Q: The target is the bacterial ribonuclease VapC: MIVLDKHIWIWWVHDDSRLKESQRRALSANDRIGVSAISCWEVAKLTELGRLGLPLPVETWFSQALAYPGVELLDLNPEVAVASTRLGGEHKDTADQIIVAKALTHNCPLVTSDRKLTRYTNVETIT

The starting nanobody, numbered sequentially along its chain, is: EVQLLESGGGEVQPGGSLRLSCAASGFTVSDYWMSWYRQAPGKQREWVSVIMPDGTTEYAESVKGRFTISRDNAKNTLYLQMSSLRAEDTAVYYCARLTLRRGVNNPSSWGQGTLVTVKP

This is the structural model for those sequences.
């Protein structure tokens, strides 16, 4: 399984040119695509703020995107919540911490283009 | 060849009404998710409304109760009835046919747009 951050998920769904070839290969090579529930909150928040323009209402976009075969919604649970507070370093972005903790607890790579997330040495990132 | 041709844009006073049309060719409108979008100067293109093959409709909160999407299957034409128009409704309006990509209905064909201007 691979875990996606919110931007990789959106770019993949929309076939956005910002998705890099290494990331496309990882997505096609994996039968299980993990998306954290916190990424749904991030997408909804960015849409509300006008910083993200989805081509459908956010609820409809989620319903369709999460139903795609092989996509798994990864819930926040107490184990992940605790792990997210123990990543080390000074980090203030809660959503990033939760996504990294999900990748660690599932022992799988994180697909991201965010340079801040690539600095976590205890998780494999696909950039 | 898929074509979408918007018409019915123009200048209107606040509180006024317009009906936009989108004539489709090369496909059957009722077989697809069909949407209206708009783009104000300097802003991102935003979703306005959708009609699904089964006739289900949805609207952006900013236009709900003022705009009505519809289609005439005999004319293969999509409509947007706009009423109670406001200055913030000033934009180029686009119709689009949506097709599936990664399970999501996404715009795959666009019209060229029709300008709606709401002036005091």
């Amino acid at each position: 399984m691979i875990v996606l951050d919110k931007h990789i998920w959106i770019w993949w769904v929309h076939d956005d040119s910002r998705l890099k070839e290494s990331q496309r290969r990882a997505l096609s090579a994996n039968d299980r695509i993990g998306v954290s529930a916190i990424s749904c909150w991030e997408v909804a928040k960015l849409t509300e703020l006008g910083r993200l323009g989805l081509p459908l209402p956010v609820e409809t976009w989620f319903s369709q995107a999460l139903a795609y075969p092989g996509v798994e919604l990864l819930d926040l649970n107490p184990e992940v919540a605790v792990a997210s507070t123990r990543l080390g370093g000074e980090h203030k972005d809660t959503a990033d911490q939760i996504i990294v903790a999900k990748a660690l607890t599932h022992n799988c790579p994180l697909v991201t283009s965010d340079r801040k997330l690539t600095r976590y040495t205890n998780v494999e990132t696909i950039t | 060849e898929v074509q979408l041709l918007e018409s019915g844009g123009g200048e209107v006073q606040p509180g006024g009404s317009l009906r936009l049309s989108c004539a489709a060719s090369g496909f059957t409108v009722s077989d697809y998710w069909m949407s209206w979008y708009r783009q104000a100067p300097g802003k991102q293109r935003e979703w306005v409304s959708v009609i699904m093959p089964d006739g289900t409709t949805e609207y952006a909160e900013s236009v709900k109760g003022r705009f009505t999407i519809s289609r005439d299957n005999a004319k293969n034409t999509l409509y947007l009835q706009m009423s109670s128009l406001r200055a913030e409704d000033t934009a180029v309006y686009y119709c689009a046919r949506l097709t599936l990509r990664r399970g999501v209905n996404n715009p795959s064909s666009w019209g060229q747009g029709t300008l709606v201007t709401v002036k005091p």

A: Every structure and binding outcome here comes from computation rather than experiment.

Q: I only have budget for variants that improve binding. Does the nanobody with Glu58→Tyr, Leu100→Pro and Val104→Ile qualify?

A: It doesn't; predicted binding goes down, so the starting design remains the incumbent. There, Glu58 in CDR2 hydrogen-bonds to target Thr60. In CDR3, Leu100 grazes target Gln64, and Val104 rests against target Val13, Gln64 and Ala65. The variant has no reliable modelled position, and this round cannot separate the three substitutions.

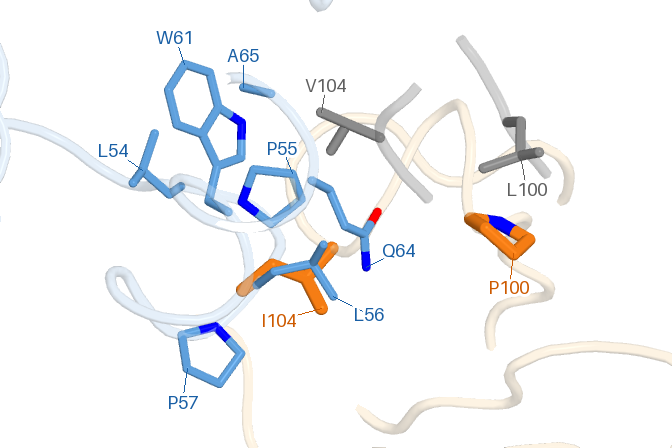
Val104→Ile and Leu100→Pro are overlaid on the incumbent's pose, with old side chains gray, new ones orange and target residues, including Trp61, Gln64 and Ala65, blue. Here and below, any dashes link polar atoms that lie close in one sampled model; a bond that most other predictions lack is treated as absent in the text.

Q: Is the combination of Arg101→Gly, Arg102→Lys and Asn105→Tyr favourable or unfavourable for binding?

A: Unfavourable, by prediction. In the incumbent's CDR3, Arg101 forms a salt bridge with target Asp15 and a hydrogen bond to the backbone of target His14. Arg102 lies against target Trp12, Val13 and Tyr68, while Asn105 hydrogen-bonds to target Gln64. The variant cannot be placed confidently, so which contacts survive is unknown.

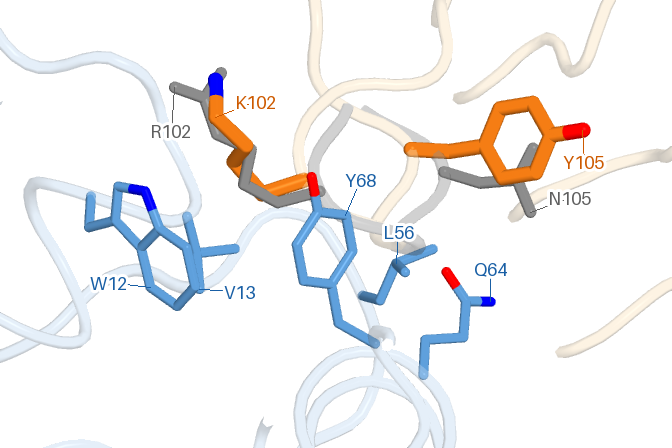
Arg102→Lys and Asn105→Tyr appear with target Trp12, Val13, Gln64 and Tyr68.

Q: If the incumbent acquires only Arg102→Lys, which direction would binding move?

A: Sharply downward, in the prediction, and no dependable pose emerges. Lysine keeps the positive charge, so charge alone seems insufficient. Arginine's broad, flat guanidinium group may suit the aromatic rings of target Trp12 and Tyr68 better than lysine's small amino group.

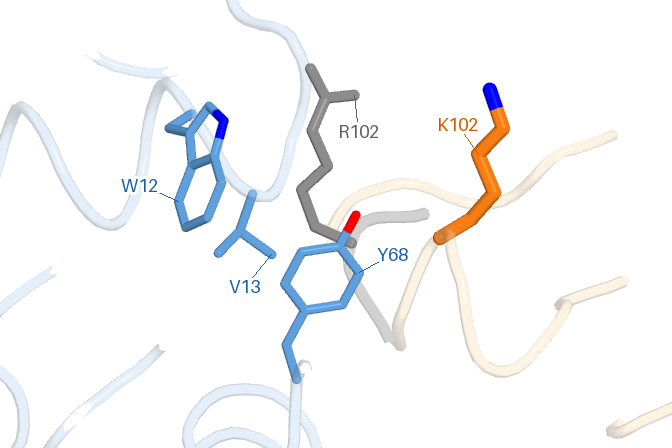
Arg102→Lys is overlaid on the incumbent's pose beside target Trp12, Val13 and Tyr68.

Q: Is binding to the target preserved in the Asn106→Pro variant?

A: No, it's predicted to be greatly reduced. Asn106 in CDR3 hydrogen-bonds to target His14. Proline removes the side-chain amide and restricts the backbone, which may distort the loop, although there is no trustworthy pose to confirm that.

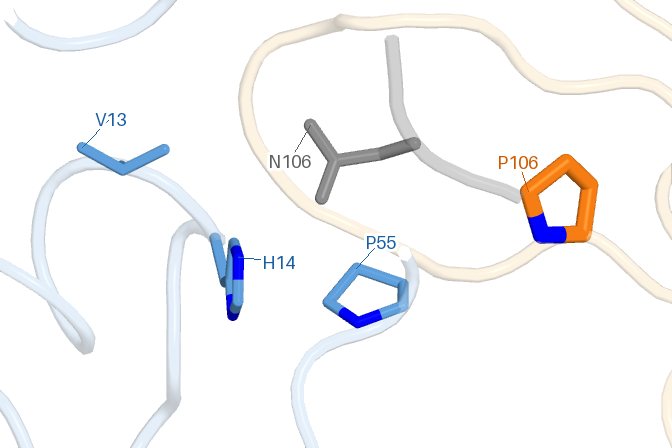
Asn106→Pro is superimposed on the incumbent's pose near target Val13, His14 and Pro55.

Q: Does Arg101→His earn a place in a budget reserved for improvements?

A: It doesn't; predicted binding is about flat, so arginine stays. Histidine still sits against target His14 and Asp15, but gives up the backbone hydrogen bond and the salt bridge. Those polar links apparently add little, perhaps because water competes for them.

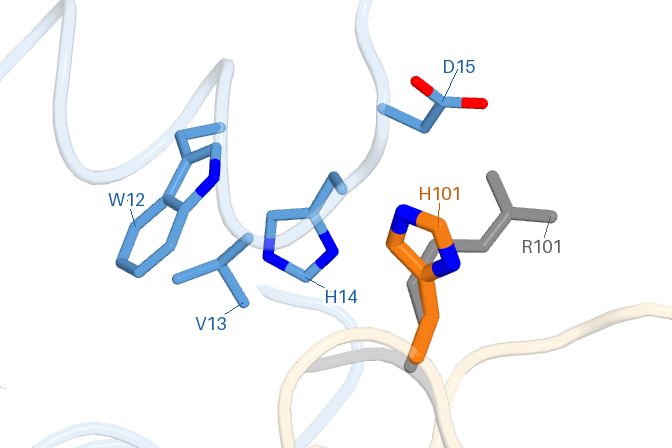
Arg101→His is shown with target Trp12, Val13, His14 and Asp15.

Q: State whether Arg102→Tyr, Gly103→His and Val104→Tyr together are favourable or unfavourable.

A: Strongly unfavourable, as modelled. The incumbent's Gly103 only skims target Gln64 and Tyr68, but its neighbours Arg102 and Val104 both press against target Val13. Three consecutive rings could crowd this stretch, and losing glycine limits how the loop can bend. With no reliable pose, neither explanation is established.

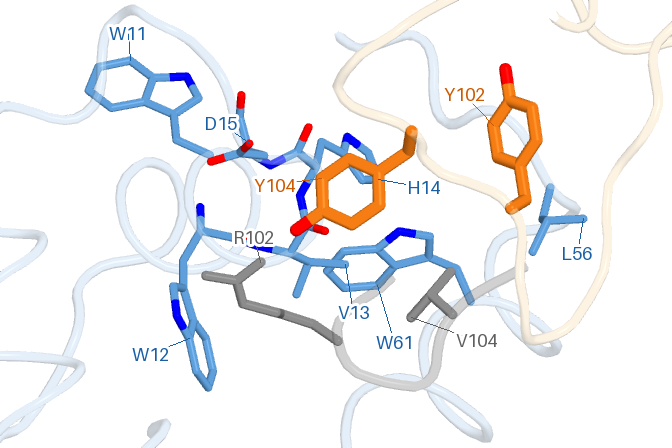
Arg102→Tyr and Val104→Tyr are laid onto the incumbent's pose near target Trp12, Val13 and Trp61.

Q: Suppose the incumbent takes on Arg102→Phe, Val104→Phe and Asn105→Tyr. Where would binding go?

A: Far downward, according to the prediction. Phenylalanine replaces both the arginine beside target Trp12 and Tyr68 and the compact valine beside target Ala65, while tyrosine removes the amide that bonds to target Gln64. Excess bulk is a plausible cause, but the variant's placement is uncertain and no single substitution can be blamed.

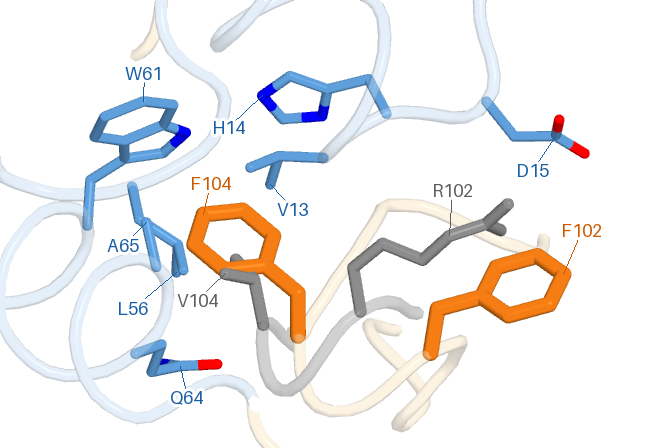
Val104→Phe and Arg102→Phe appear with target Val13, Trp61, Gln64 and Ala65.

Q: Does binding hold up with Trp33→Asp, Thr57→Ile and Asn105→Asp?

A: No, computed binding falls steeply. Trp33 in CDR1 covers target Leu56 and Thr60, Thr57 in CDR2 has no consistent target contact, and Asn105 bonds to target Gln64. A small, charged aspartate is probably a poor replacement for tryptophan against leucine, but its effect is not isolated, and the variant has no convincing pose.

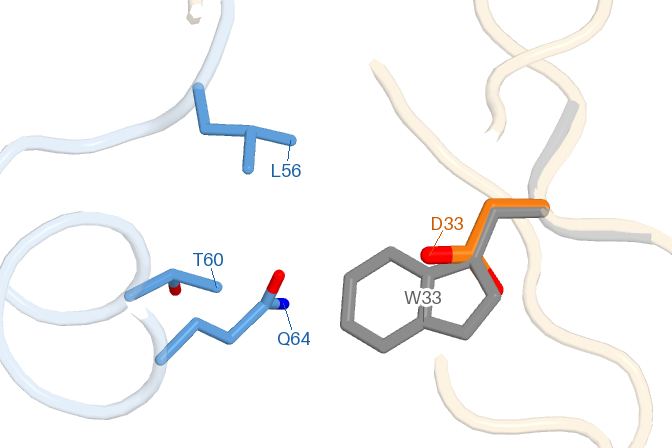
Trp33→Asp is overlaid on the incumbent's pose beside target Leu56, Thr60 and Gln64.

Q: If I pay only for better binding, does Arg102→Leu qualify?

A: It doesn't; predicted binding drops a long way, with no settled pose. Target Trp12, Val13 and Tyr68 might seem to invite a hydrophobic partner, yet leucine fares poorly, as lysine does. The likely inference is that arginine's combination of reach and a flat, charged tip matters.

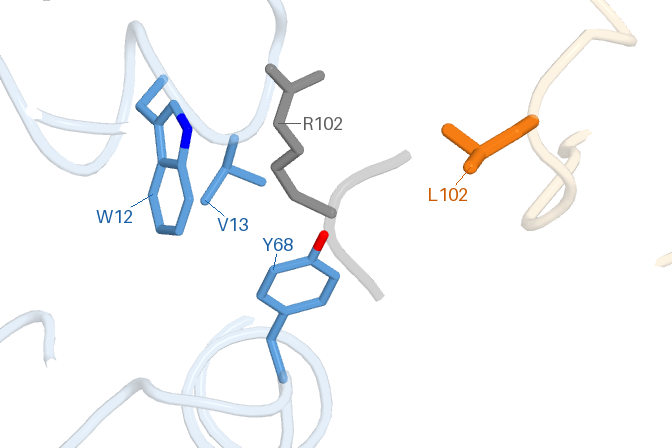
Arg102→Leu is placed on the incumbent's pose among target Trp12, Val13 and Tyr68.

Q: Would you call Glu58→Ala favourable or unfavourable?

A: Very unfavourable, by prediction. Alanine cannot make glutamate's hydrogen bond to target Thr60, and the variant cannot be positioned reliably. This suggests that, in the starting design, a longer polar side chain here helps hold CDR2 against the target.

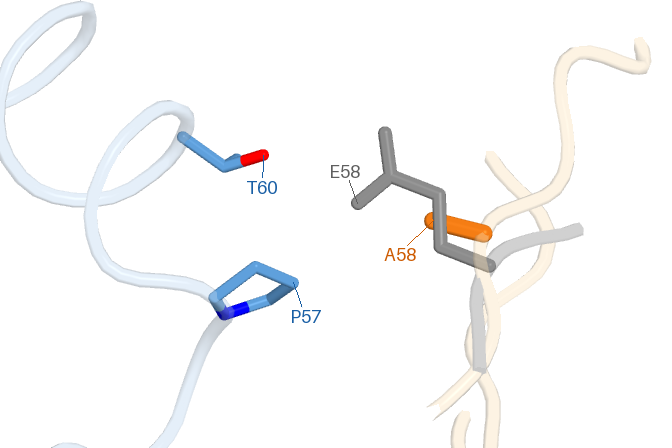
Glu58→Ala is shown with target Pro57 and Thr60.

Q: If the incumbent acquires Asn105→Tyr alone, which way would binding move?

A: Upward, in the prediction, and this variant becomes the incumbent. Tyr105 keeps the backbone hydrogen bond to target Gln64 but loses the side-chain one. Elsewhere, binder Trp33 loses contact with target Leu56 and Thr60, and binder Glu58 no longer bonds to that threonine. These contacts do not explain the gain.

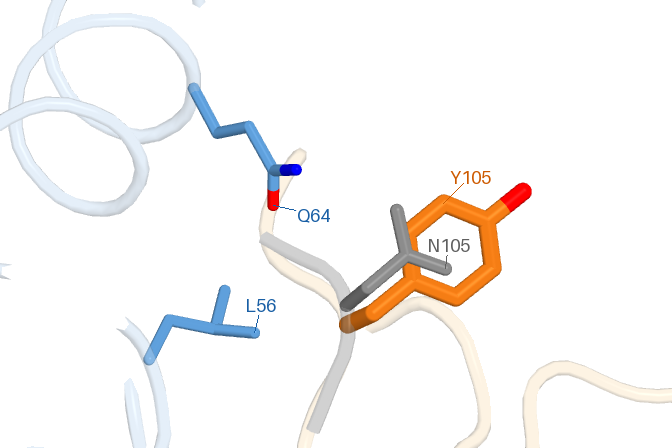
Asn105→Tyr is shown with target Leu56 and Gln64.

Q: Is binding preserved when this new incumbent receives Val104→Ile, Asn106→Leu and Pro107→Val?

A: No, it's expected to be much reduced. In the incumbent, Val104 fits against target Val13, Gln64 and Ala65, Asn106 now only brushes target Val13, His14 and Pro55, and Pro107 rests on that same proline. Enlarging the valine or loosening the loop might spoil the fit, but there is no dependable pose to tell.

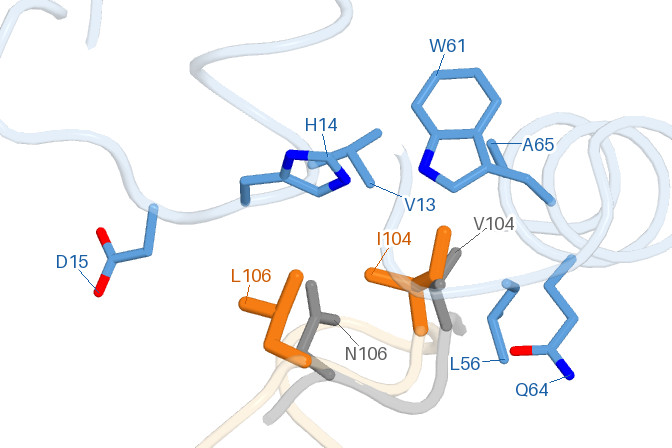
Val104→Ile and Asn106→Leu appear with target Val13, His14, Trp61 and Gln64.

Q: Does Asn106→Leu by itself qualify for my improvements-only budget?

A: It doesn't; modelled binding is roughly level, so the incumbent keeps Asn106. Leucine turns glancing contact with target Val13, His14 and Pro55 into close packing, and framework Gln44 gains a hydrogen bond to the backbone of target Gly53. The added contacts bring no clear benefit in this Tyr105 design.

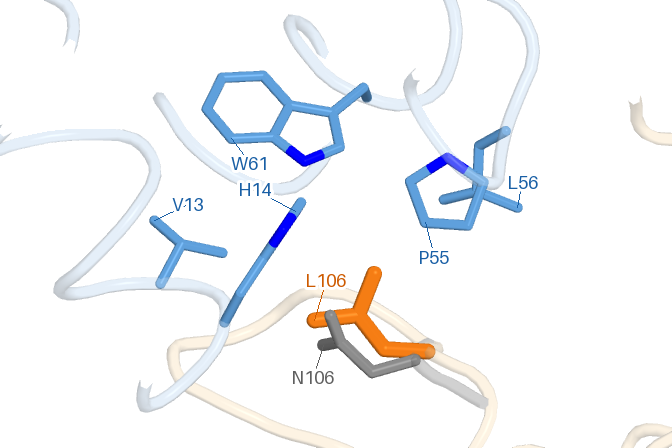
Asn106→Leu is shown with target Val13, His14 and Pro55.

Q: State whether combining Glu58→Gln, Tyr105→Asn and Asn106→Leu is favourable or unfavourable.

A: Strongly favourable, as predicted, and all three substitutions pass into the new incumbent. Gln58 hydrogen-bonds to target Thr60, which glutamate scarcely reaches in the Tyr105 design. Asn105 recovers its side-chain bond to target Gln64, and Leu106 nestles against target Val13, His14 and Pro55. Binder Trp33 again covers target Leu56 and Thr60, and binder Val104 now also meets target Trp61.

Neutral amides plausibly suit the polar partners while leucine covers nonpolar surface. However, leucine alone is neutral in the previous round, and Tyr105→Asn undoes an earlier gain, so the substitutions may depend on one another. None can take sole credit.

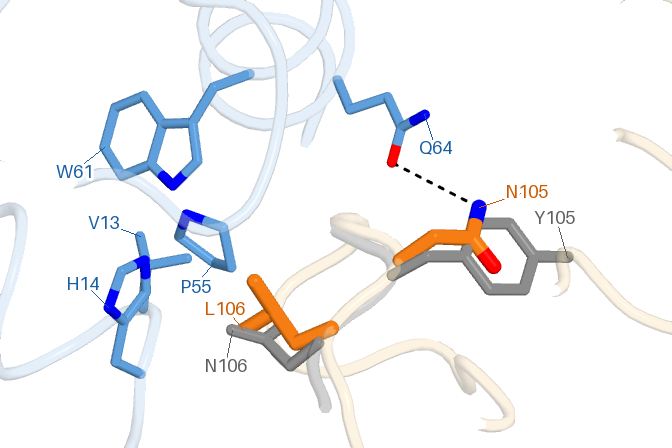
Asn106→Leu and Tyr105→Asn appear with target Val13, His14, Pro55 and Gln64.

Q: Imagine this incumbent with Val104→Ile, Asn105→Tyr and Pro107→Val. Which direction does binding take?

A: Steeply downward, by prediction. The substitutions alter the valine lodged against target Val13, Trp61, Gln64 and Ala65, the amide bonded to target Gln64, and the ring resting on target Pro55. No reliable pose results. Val104→Ile and Pro107→Val also occur together in an earlier large loss, which casts suspicion on the pair without separating them.

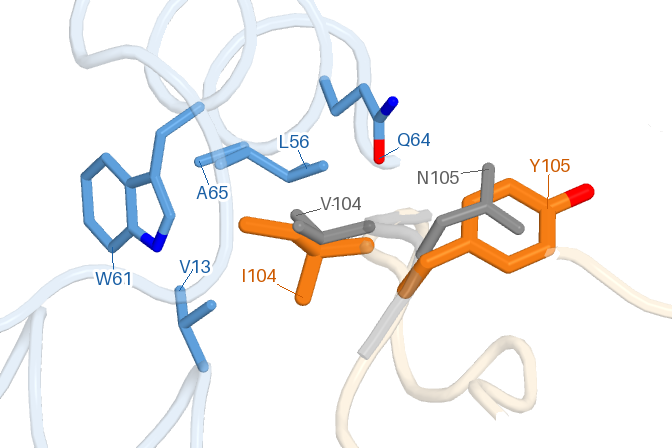
Val104→Ile and Asn105→Tyr appear with target Val13, Trp61, Gln64 and Ala65.

Q: Is binding preserved in the Arg102→Val variant?

A: No, predicted binding is reduced. Valine still touches target Trp12, Val13 and Tyr68, but packing disappears elsewhere: binder Trp33 loses target Leu56, binder Trp47 loses target Pro55, and binder Arg101 loses target His14. Perhaps the shorter side chain reaches its patch only by shifting the nanobody.

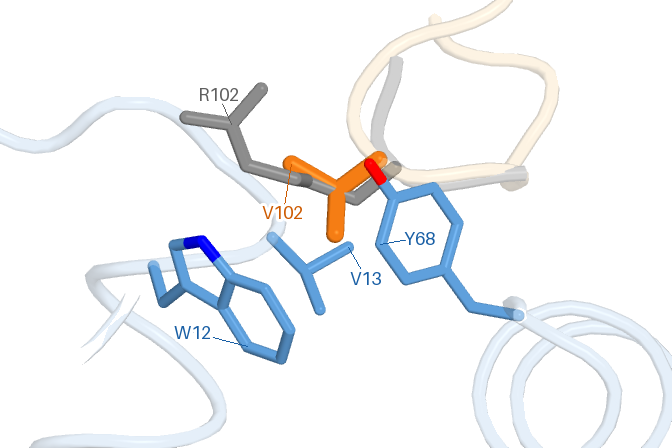
Arg102→Val is shown with target Trp12, Val13 and Tyr68.

Q: On the same budget, does Arg101→Phe with Gly103→His and Leu106→Pro qualify?

A: It doesn't; computed binding goes down heavily, and the incumbent stands. Its Arg101 lies along target His14 and Asp15, Gly103 passes lightly by target Gln64 and Tyr68, and Leu106 covers target Val13, His14 and Pro55. Replacing glycine and introducing proline could reshape CDR3, though the pose is too uncertain to identify a cause.

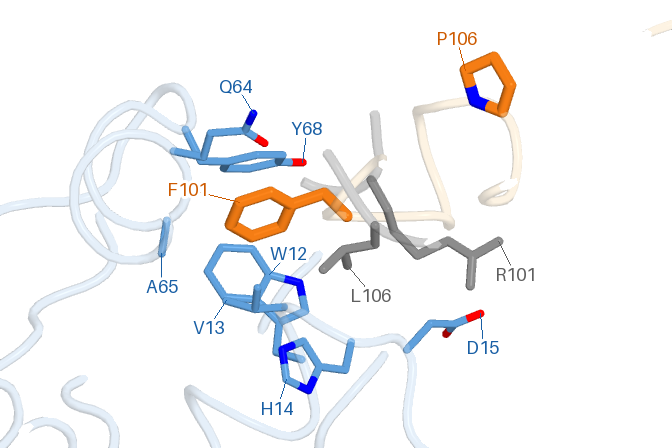
Arg101→Phe and Leu106→Pro appear with target Val13, His14, Asp15 and Tyr68.

Q: Which design is best overall?

A: The one that differs from the start by Glu58→Gln and Asn106→Leu. It has a confidently modelled interface and far better predicted binding than the starting nanobody.

Its sequence is: EVQLLESGGGEVQPGGSLRLSCAASGFTVSDYWMSWYRQAPGKQREWVSVIMPDGTTQYAESVKGRFTISRDNAKNTLYLQMSSLRAEDTAVYYCARLTLRRGVNLPSSWGQGTLVTVKP

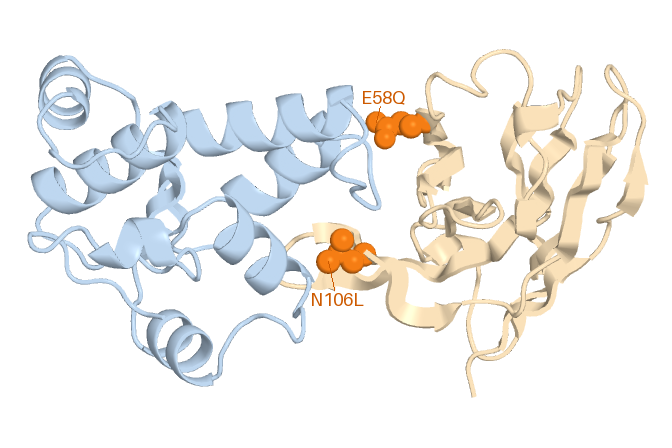
The whole final complex shows the target in pale blue and the binder in pale orange, with the Glu58→Gln and Asn106→Leu side chains as orange spheres.

Q: What does this target want from a binder?

A: The predictions favour a closely fitted CDR3, with long, flat-tipped Arg102 against target Trp12, Val13 and Tyr68, and compact Val104 against target Val13, Trp61, Gln64 and Ala65. They favour, as a set, hydrogen-bonding Gln58 and Asn105 for target Thr60 and Gln64, with hydrophobic Leu106 for target Val13, His14 and Pro55. Binder position 105 depends on context, since tyrosine helps the starting design, and position 101 tolerates histidine there without a salt bridge.

Rings complete the modelled interface. Binder Trp33 covers target Leu56 and Thr60, while Pro107 and framework Tyr37 and Trp47 gather around target Pro55, with Tyr37 also hydrogen-bonding to its backbone.

The predictions argue against lysine, leucine or valine at binder position 102, alanine at 58 and proline at 106. Larger residues at 103 and 104, and replacing Trp33 or Pro107, also look unfavourable, although that evidence comes only from combined substitutions.